# Designing a minibinder against gluconolactonase from Acetobacteraceae

The target is gluconolactonase from Acetobacteraceae. Every structure and every binding outcome below was computed by a structure prediction model; no assay measured any of them.

Target sequence: MVAFSRSLPSRFLPPRHPLRFRFRAISAVASLALLAHAAPARASHERPWVADTEGAQVVATIDLPEARRWKQALPLKNNRIVLLCDATEQGVGSANDCLMSLSADQNSKPVASPLTLIWPDGGTEPHVNTSLSPVALAYGTDGTLWLLDGGADKAAPRLIRFDPTSGRVLQTQEIPAEGYTPQSRFTAFAVHGDMAYLADDGGIALTVLDLKRHAATRFFAGYPTARGHVPLTIDGHSVPGKDGHPLTRDLAYLALETNGQWLYELAPTGPIYRLSADLLNDPSVTPSELMEGVTQWRGTPTVSGITIDDKATLYLTDISEGRVLSFDTARHPHILLSSHELVGAGMPQWVPGEAGHSTTGAGELYIPVGSKLLRIALP

Starting minibinder sequence: MKKTYEEKYYILEELIFLLDQLEMFIEFAIFVAENGNTDFNYDRFERKFEELYEEYLYYKKEYLE

Co-folded model of the target and the binder:
């Protein structure tokens, strides 16, 4: 109690409401700090996980092209799989090395080939190969995909919608300058209707892009909800940063419910934060209303991605210990699969199960792991 | 009757969640104070914080019973 009153800086005394807000907020801070020191669970943002008795199962393993760390694999209805590696995380090579189509025709061995984009001006060659820096994929409408292009050679980052069967580019949207900074490094995104939501790891923000108005807003810039709070742990080991200190990363992943209502976002070390997309999309929402709408959903270990199913179950690839994890809508934590190879996992991708009683579980996850793709049946 | 181990575990999970929310709200308030955001409605924010704190006190009482 005594330390509470002696060490408060003047920054806790806002001009308009100094005594009322400061006094109550200060009392709550002191109470919370005392509970934090007494409660061991507060130091563990990673809650105890429950192993399922009916866990997930690997139902297929597919060989992928070597010499890359594959980030995403998106299955299509025509027995093709679109593969992506993050060109900003790879060594030298062309963009064609990081955007590929994998054929799984019947029982033949998979064949991977570059997925060449066809631009509206009819060019396929230098435009695709010299100006594209693939970063992430998302499903679009009517069998299309969205590609996040990080912007090679000082070009602006872009969202590109294309037909993955033909490679035809259907839509291109540069991210407006107000949507990024020189430090920006977009790593994940989601699109629903006319709105896109982008995780900006380097810029420490959530960028929301109105695709019709060609306008962007950066939310939570520098705020705790866009920061990583602890260093990365991969395969039980700390990861060194460029300065030799343990590496931290900021807002890097997100998932949006299929209906566009709830956005989940996190740094690789969590926690997961949740907020209504309506609060982001409505310009009449005040900063206070936005912050009131944020939920610290659950703590996580170091993960390499997040995906969401049609029942709002979250799935994560835990690269700290090599697990597939889930949260249901009640935030119940489950271990669906444990395997040491999963410490090398990229982002998980959920897809619905096939129609038919023999595959009636919660669908499947596609998870690239090094030069392999795991197909995982969910219970 | 006394609460079961499972019932106390559920209440503890809610207490931890509510403490995480309260901490996040404090971090928001500190960030706003340090950056001088004049559009921030402190009265509305404090009311939401008090609602969460009252919910925390409710579950704390349930846990101790």
């Amino acid at each position: 109690m005594v330390a509470f009153s002696r060490s408060l800086p003047s920054r806790f005394l806002p001009p308009r409401h100094p005594l009322r807000f400061r006094f109550r907020a200060i009392s709550a801070v002191a109470s919370l700090a005392l509970l934090a020191h007494a409660a061991p669970a507060r130091a563990s943002h990673e809650r105890p996980w429950v192993a399922d008795t009916e866990g997930a199962q690997v139902v297929a393993t597919i060989d992928l092209p070597e010499a890359r760390r594959w980030k995403q694999a998106l299955p299509l209805k025509n027995n093709r799989i679109v593969l992506l590696c993050d060109a900003t995380e790879q060594g030298v090579g062309s963009a064609n090395d990081c955007l590929m189509s994998l054929s799984a025709d019947q029982n033949s061995k998979p064949v991977a080939s570059p997925l060449t984009l066809i631009w509206p001006d009819g060019g396929t060659e230098p435009h695709v190969n010299t100006s594209l820096s693939p970063v992430a994929l998302a499903y679009g409408t009517d069998g299309t995909l969205w590609l996040l292009d990080g912007g090679a050679d000082k070009a602006a980052p872009r969202l590109i919608r294309f037909d993955p069967t033909s490679g035809r580019v259907l839509q291109t949207q540069e991210i407006p300058a107000e949507g990024y900074t020189p430090q920006s490094r977009f790593t994940a995104f989601a699109v629903h209707g006319d709105m896109a939501y982008l995780a900006d790891d380097g810029g420490i923000a959530l960028t929301v892009l109105d695709l019709k108005r060609h306008a962007a807003t950066r939310f939570f810039a520098g705020y705790p909800t866009a920061r990583g709070h602890v260093p990365l742990t991969i395969d039980g080991h700390s990861v060194p940063g460029k300065d030799g200190h343990p590496l931290t990363r900021d807002l890097a992943y997100l998932a949006l419910e299929t209906n566009g209502q709830w956005l989940y976002e996190l740094a690789p070390t969590g926690p997961i934060y949740r907020l209504s997309a309506d609060l982001l999309n409505d310009p009449s929402v005040t900063p206070s209303e936005l912050m009131e709408g944020v939920t610290q959903w659950r703590g996580t270990p170091t993960v390499s991605g997040i995906t969401i199913d049609d029942k709002a179950t979250l799935y994560l690839t835990d690269i700290s210990e090599g697990r597939v994890l889930s949260f249901d809508t009640a935030r119940h934590p489950h271990i669906l699969l444990s395997s040491h190879e999963l410490v090398g996992a990229g982002m998980p991708q959920w897809v619905p199960g096939e129609a038919g009683h023999s595959t009636t579980g919660a669908g499947e996850l596609y998870i690239p792991v090094g030069s392999k793709l795991l197909r995982i049946a969910l219970p | 009757m006394k609460k079961t181990y499972e019932e106390k575990y559920y209440i503890l999970e809610e207490l931890i969640f509510l403490l995480d929310q309260l901490e996040m709200f404090i971090e928001f308030a500190i960030f706003v104070a340090e950056n001088g955001n004049t559009d921030f409605n402190y009265d509305r924010f404090e009311r939401k914080f008090e609602e969460l704190y009252e919910e925390y006190l409710y579950y704390k009482k349930e846990y101790l019973e």

## Trial 1: A33Y and K48R

The first trial changed two helix positions on the starting design, the first parent. A33, on helix 1, had no steady contact with the target. K48, on helix 2, lay against target E292. The A33Y/K48R variant showed unchanged predicted binding, so the parent stayed as it was. In the model, the Y33 side chain hydrogen-bonded to the backbone of target L13 and rested on P14, while R48 kept only a slight contact with E292 and binder M24 came away from Q296. The new tyrosine contacts were probably offset by those losses.

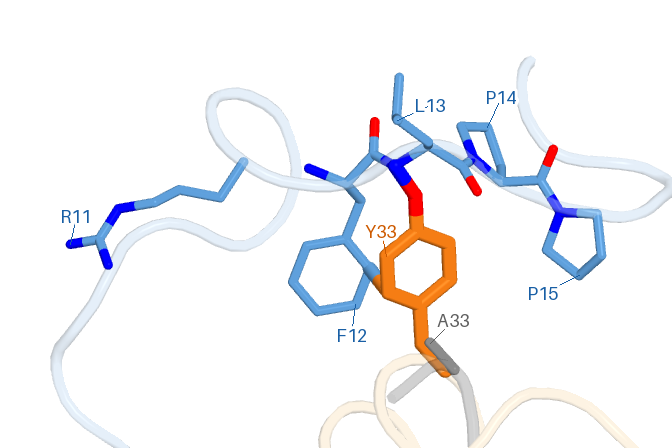
Close-up of A33Y, with the old side chain in gray, the new one in orange and target residues R11, F12, L13, P14 and P15 in blue. Dashes in these pictures mark polar contacts in a single prediction; the text counts only contacts that most of the models share.

## Trial 2: L19V and A33E

Both mutations fell on helix 1. L19 sat against target L32, and A33 again touched nothing steadily. With L19V and A33E in place, the binder was predicted to match the parent, which was kept. V19 still reached L32 and also met A28 and V29, whereas E33 made only a glancing contact with P15. Valine is smaller than leucine but just as apolar, which probably explains why this greasy patch accepted it.

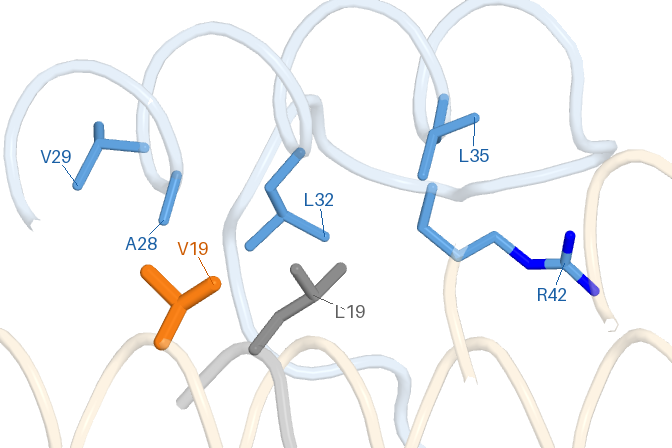
Close-up of L19V, with target residues A28, V29, L32, L35 and R42.

## Trial 3: E14Q and E46L

Here two acidic residues lost their charge. E14, on helix 1, formed a salt bridge with target R331. E46, on helix 2, formed one with R24 and also lay against F21. In terms of binding, E14Q with E46L was predicted to be neither a gain nor a loss relative to the parent, which did not change. Neither Q14 nor L46 kept a steady contact with the target. The contacts do not explain why losing two salt bridges cost nothing.

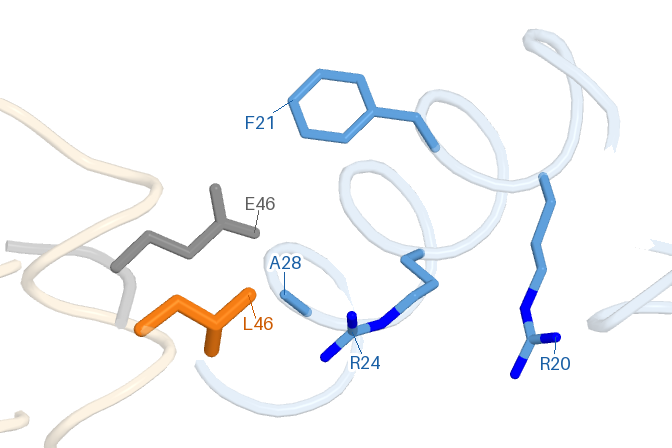
Close-up of E46L, with target residues R20, F21, R24 and A28.

## Trial 4: N41D and F49Y

N41, in the loop between the helices, made a hydrogen bond through its backbone to target S288. F49, on helix 2, rested on A28. Bottom line on N41D with F49Y: improved predicted binding, and both mutations were carried into a new parent. Neither new side chain accounts for this directly, since D41 only grazed S288 and Y49 had no steady contact. The pose shifted, however: binder F40 now met P287 and F45 met M291 and E292, while E27 lost P224. The extra contacts of these two aromatic residues may have helped, but the trial cannot say which mutation mattered.

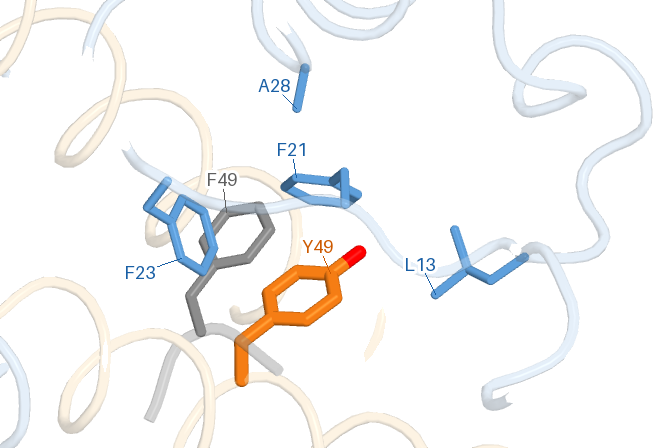
Close-up of F49Y, with target residues L13, F21, F23 and A28.

## Trial 5: D20E and E54P

In the new parent, D20 on helix 1 hydrogen-bonded through its backbone to target Q296 and lay against it. E54, on helix 2, formed a salt bridge with R16. After D20E and E54P, the binder was predicted to show a loss in affinity relative to the parent, so neither mutation was kept. E20 stayed against Q296 and gained a salt bridge with R47, but P54 touched nothing steadily. Elsewhere, Q21 lost its hydrogen bond to the backbone of V294, and F45 lost E292. One likely cost is that proline has no charge to offer R16.

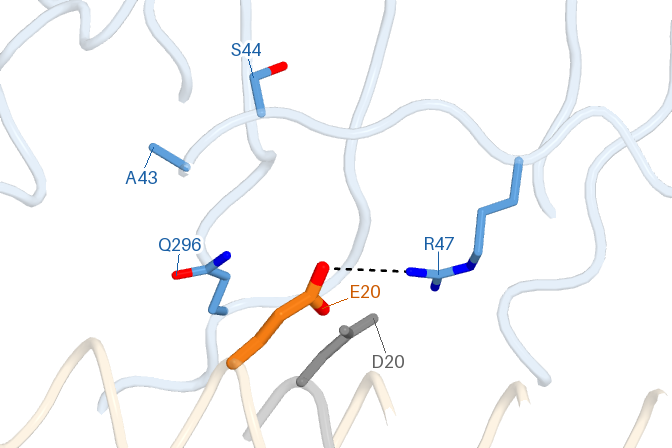
Close-up of D20E, with target residues A43, S44, R47 and Q296.

## Trial 6: I16T and L22F

Neither I16 nor L22, both on helix 1, had a steady contact with the target in the parent. Relative to the parent, I16T with L22F made the predicted interaction with the target weaker, and the parent stood. T16 came to rest on target R47, while F22 still touched nothing. The new side chains therefore do not explain the result. The loss more likely reflects the shifted pose, in which F40 left P287, R44 left E292 and Q21 lost its hydrogen bond to the backbone of V294.

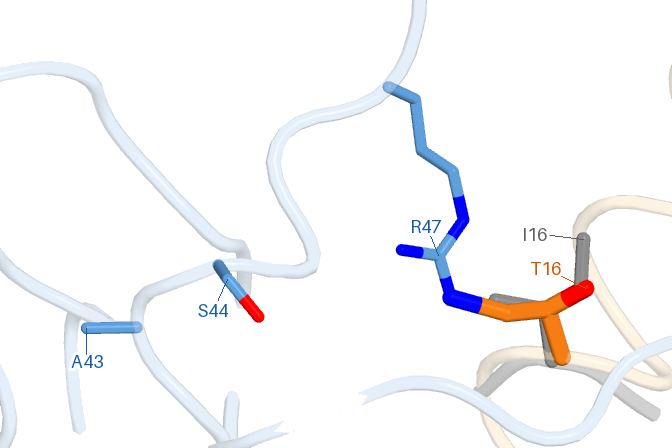
Close-up of I16T, with target residues A43, S44 and R47.

## Trial 7: V32F and F45W

This trial enlarged two apolar side chains. V32, on helix 1, touched target Y223 and M291. F45, on helix 2, touched F23, M291 and E292. The V32F/F45W variant showed poorer predicted binding, and the parent was retained. F32 kept only Y223, and W45 kept only M291. The larger side chains probably fitted less well into space already filled by smaller ones, though the pair cannot be separated.

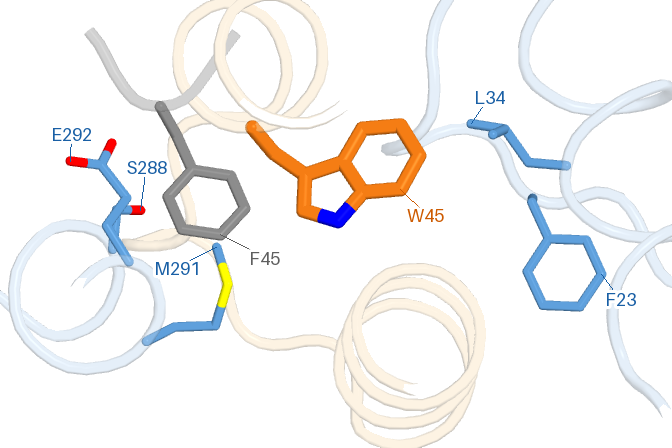
Close-up of F45W, with target residues F23, L34, S288, M291 and E292.

## Trial 8: R44H and Y56R

R44, on helix 2, formed a salt bridge with target E292 and also lay against E289. Y56, further along the same helix, had no steady contact. With R44H and Y56R in place, the binder was predicted to underperform the parent, which remained in use. H44 kept E292 through a hydrogen bond but lost E289, while R56 gained F12. Histidine is mostly uncharged at neutral pH, so it was probably a weaker partner than arginine for this acidic pair.

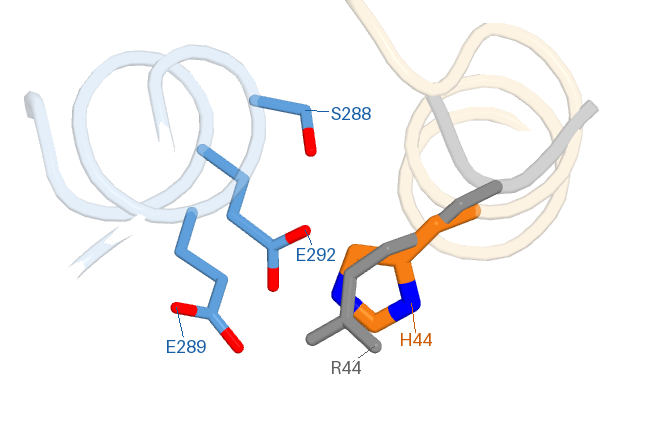
Close-up of R44H, with target residues S288, E289 and E292.

## Trial 9: Y53K and E54A

Y53 rested on target P15, and its helix 2 neighbor E54 held R16 in a salt bridge. In terms of binding, Y53K with E54A was predicted to be a step backward from the parent, and neither mutation was kept. K53 and A54 both lacked steady contacts. The likely reason is the loss of an aromatic contact with proline, a charge pair with arginine, or both.

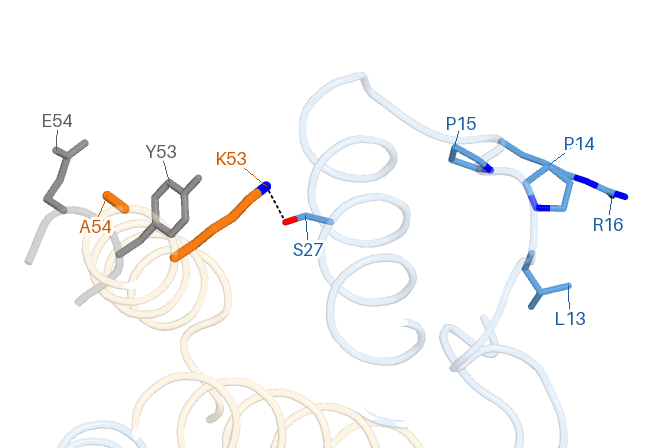
Close-up of Y53K and E54A, with target residues L13, P14, P15, R16 and S27.

## Trial 10: E46V and Y49Q

In the parent, E46 lay against target F23, and Y49 had no steady contact; both are on helix 2. Bottom line on E46V with Y49Q: poorer predicted binding, with the parent unchanged. Neither V46 nor Q49 touched the target steadily. Since E46L had been neutral on the earlier parent, losing the glutamate is not a sufficient explanation. The shifted pose also cost F45 its contacts with M291 and E292, and R44 its contact with E292, which may have mattered more.

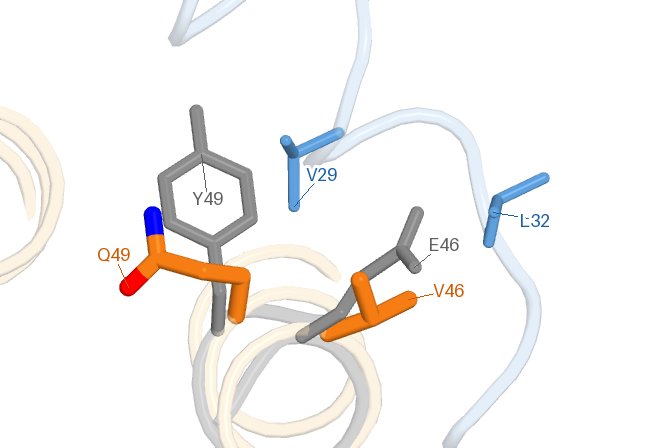
Close-up of E46V and Y49Q, with the old binder laid onto the new pose and target residues V29 and L32.

## Trial 11: Y42F and K48R

Y42, on helix 2, touched target F23 and R24, and K48 lay against E292. After Y42F and K48R, the binder was predicted to show parity in affinity with the parent, which was left as it was. F42 made only a faint contact with F21, but R48 held on to E292. Lysine and arginine are both positively charged, which probably makes them interchangeable beside this glutamate.

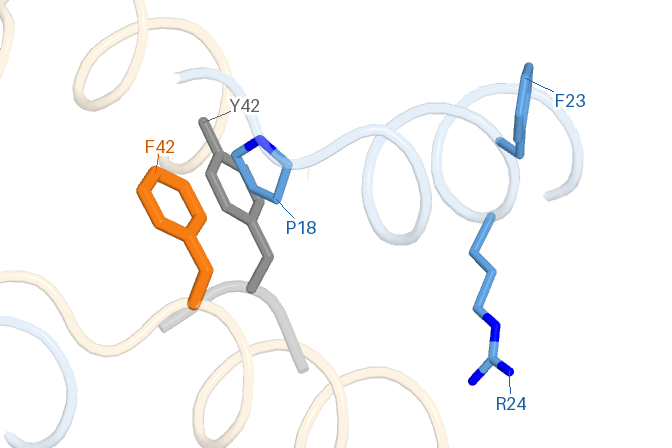
Close-up of Y42F, with target residues P18, F23 and R24.

## Trial 12: F28I and E50D

F28, on helix 1, touched five target residues: Y223, P224, T225, M291 and V294. E50, on helix 2, formed a salt bridge with R16. Relative to the parent, F28I with E50D made the predicted interaction with the target stronger, and both mutations were carried into a new parent. I28 kept only Y223 and M291, while D50 paired with R24 instead of R16. Around them, L19 reached L32, Q21 reached Q296 and I26 reached A25. Aspartate's retained negative charge plausibly suits this arginine-rich patch, but the benefit cannot be assigned to either mutation.

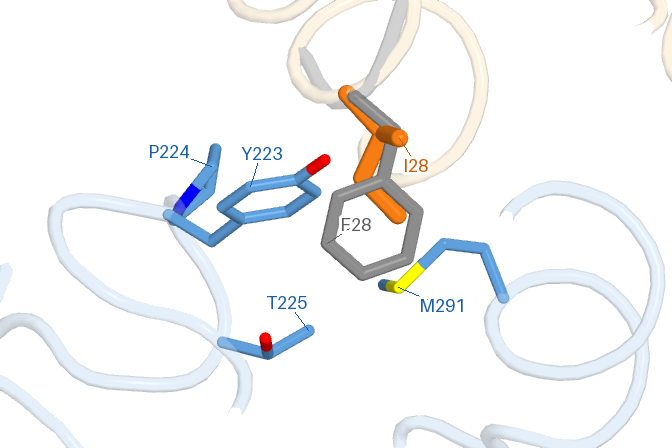
Close-up of F28I, with the old binder laid onto the new pose and target residues Y223, P224, T225 and M291.

## Trial 13: F31W and F45A

F31, on helix 1, lay against target G222, Y223 and P224. F45 touched M291 and E292. The F31W/F45A variant showed poorer predicted binding, and the parent was kept. W31 held all its old contacts, added A221 and hydrogen-bonded through its side chain to the backbone of G222. A45 reached nothing. Alanine is probably too small to replace phenylalanine here, though F31W cannot be cleared of blame.

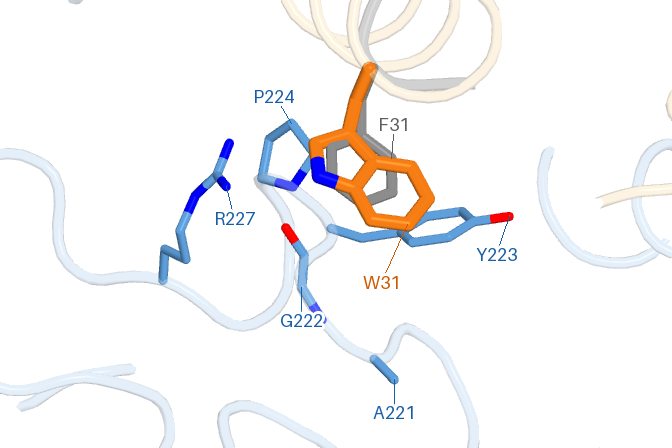
Close-up of F31W, with the old binder laid onto the new pose and target residues A221, G222, Y223, P224 and R227.

## Trial 14: L22I and E34Y

Both residues, on helix 1, had only marginal contacts: L22 with target A28 and E34 with R6. With L22I and E34Y in place, the binder was predicted to underperform the parent, which stayed. Yet I22 gained L32, and Y34 touched R11, F12, L13 and P14 while its side chain hydrogen-bonded to the backbone of L13. Against that, F45 lost E292 and E46 lost R20. The contacts do not clearly explain the result.

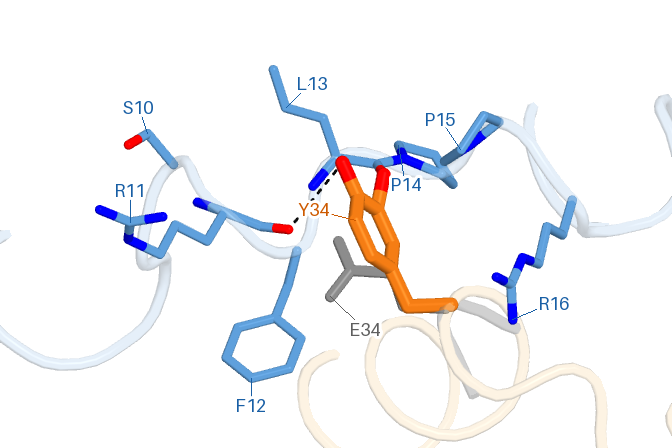
Close-up of E34Y, with the old binder laid onto the new pose and target residues S10, R11, F12, L13, P14, P15 and R16.

## Trial 15: M24F and D41F

M24, on helix 1, touched target Y273, V294 and Q296, while D41 in the loop only brushed S288. In terms of binding, M24F with D41F was predicted to be a large step backward from the parent, and neither was kept. F24 held its old contacts and added T225, and F41 settled against S288. But D20 lost both its backbone hydrogen bond to Q296 and its packing there, and Q21 also left Q296. The bulkier aromatic residues may have disturbed that neighboring polar contact.

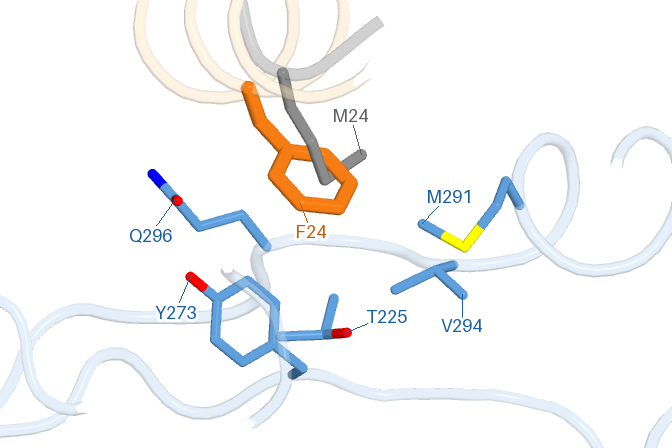
Close-up of M24F, with target residues T225, Y273, M291, V294 and Q296.

## The final design

The best design was the one from trial 12, which carries N41D, F49Y, F28I and E50D. It was predicted to bind far better than the starting design, with a confidently modelled interface.

Final minibinder sequence: MKKTYEEKYYILEELIFLLDQLEMFIEIAIFVAENGNTDFDYDRFERKYDELYEEYLYYKKEYLE

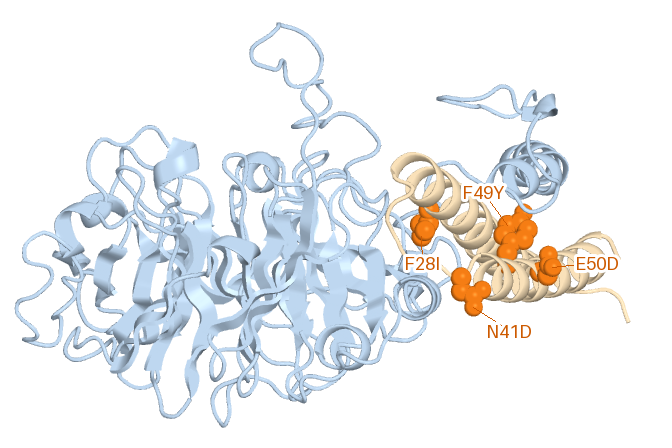
The whole final complex, with the target in pale blue, the binder in pale orange and the side chains that differ from the start as orange spheres.

## What this target wants from a binder

The predictions favor a helix 1 with a mostly apolar face. In the final model, L19 and I26 meet target A28, L32, F21 and A25, while M24, I28, F31 and V32 cover Y273, V294, Y223 and M291. Medium-sized side chains seem to suit much of this face: valine was tolerated at 19, and isoleucine at 28 was part of a gain. D20 and Q21 add polar contacts with Q296 that are worth protecting.

Helix 2 needs charges matched to the target. Acidic D43, E46 and D50 face arginines R16, R20 and R24, while basic R44 and K48 face E292. Not every charge is essential, since E14Q with E46L cost nothing. Lysine and arginine both appear to work at 48.

F45 is best left as phenylalanine: tryptophan and alanine both accompanied losses, though always alongside another mutation. The same caution applies to avoiding proline or alanine at 54, histidine at 44 and phenylalanine at 41. More broadly, a new contact did not guarantee a better prediction, so a mutation should be judged by what it does to the whole interface.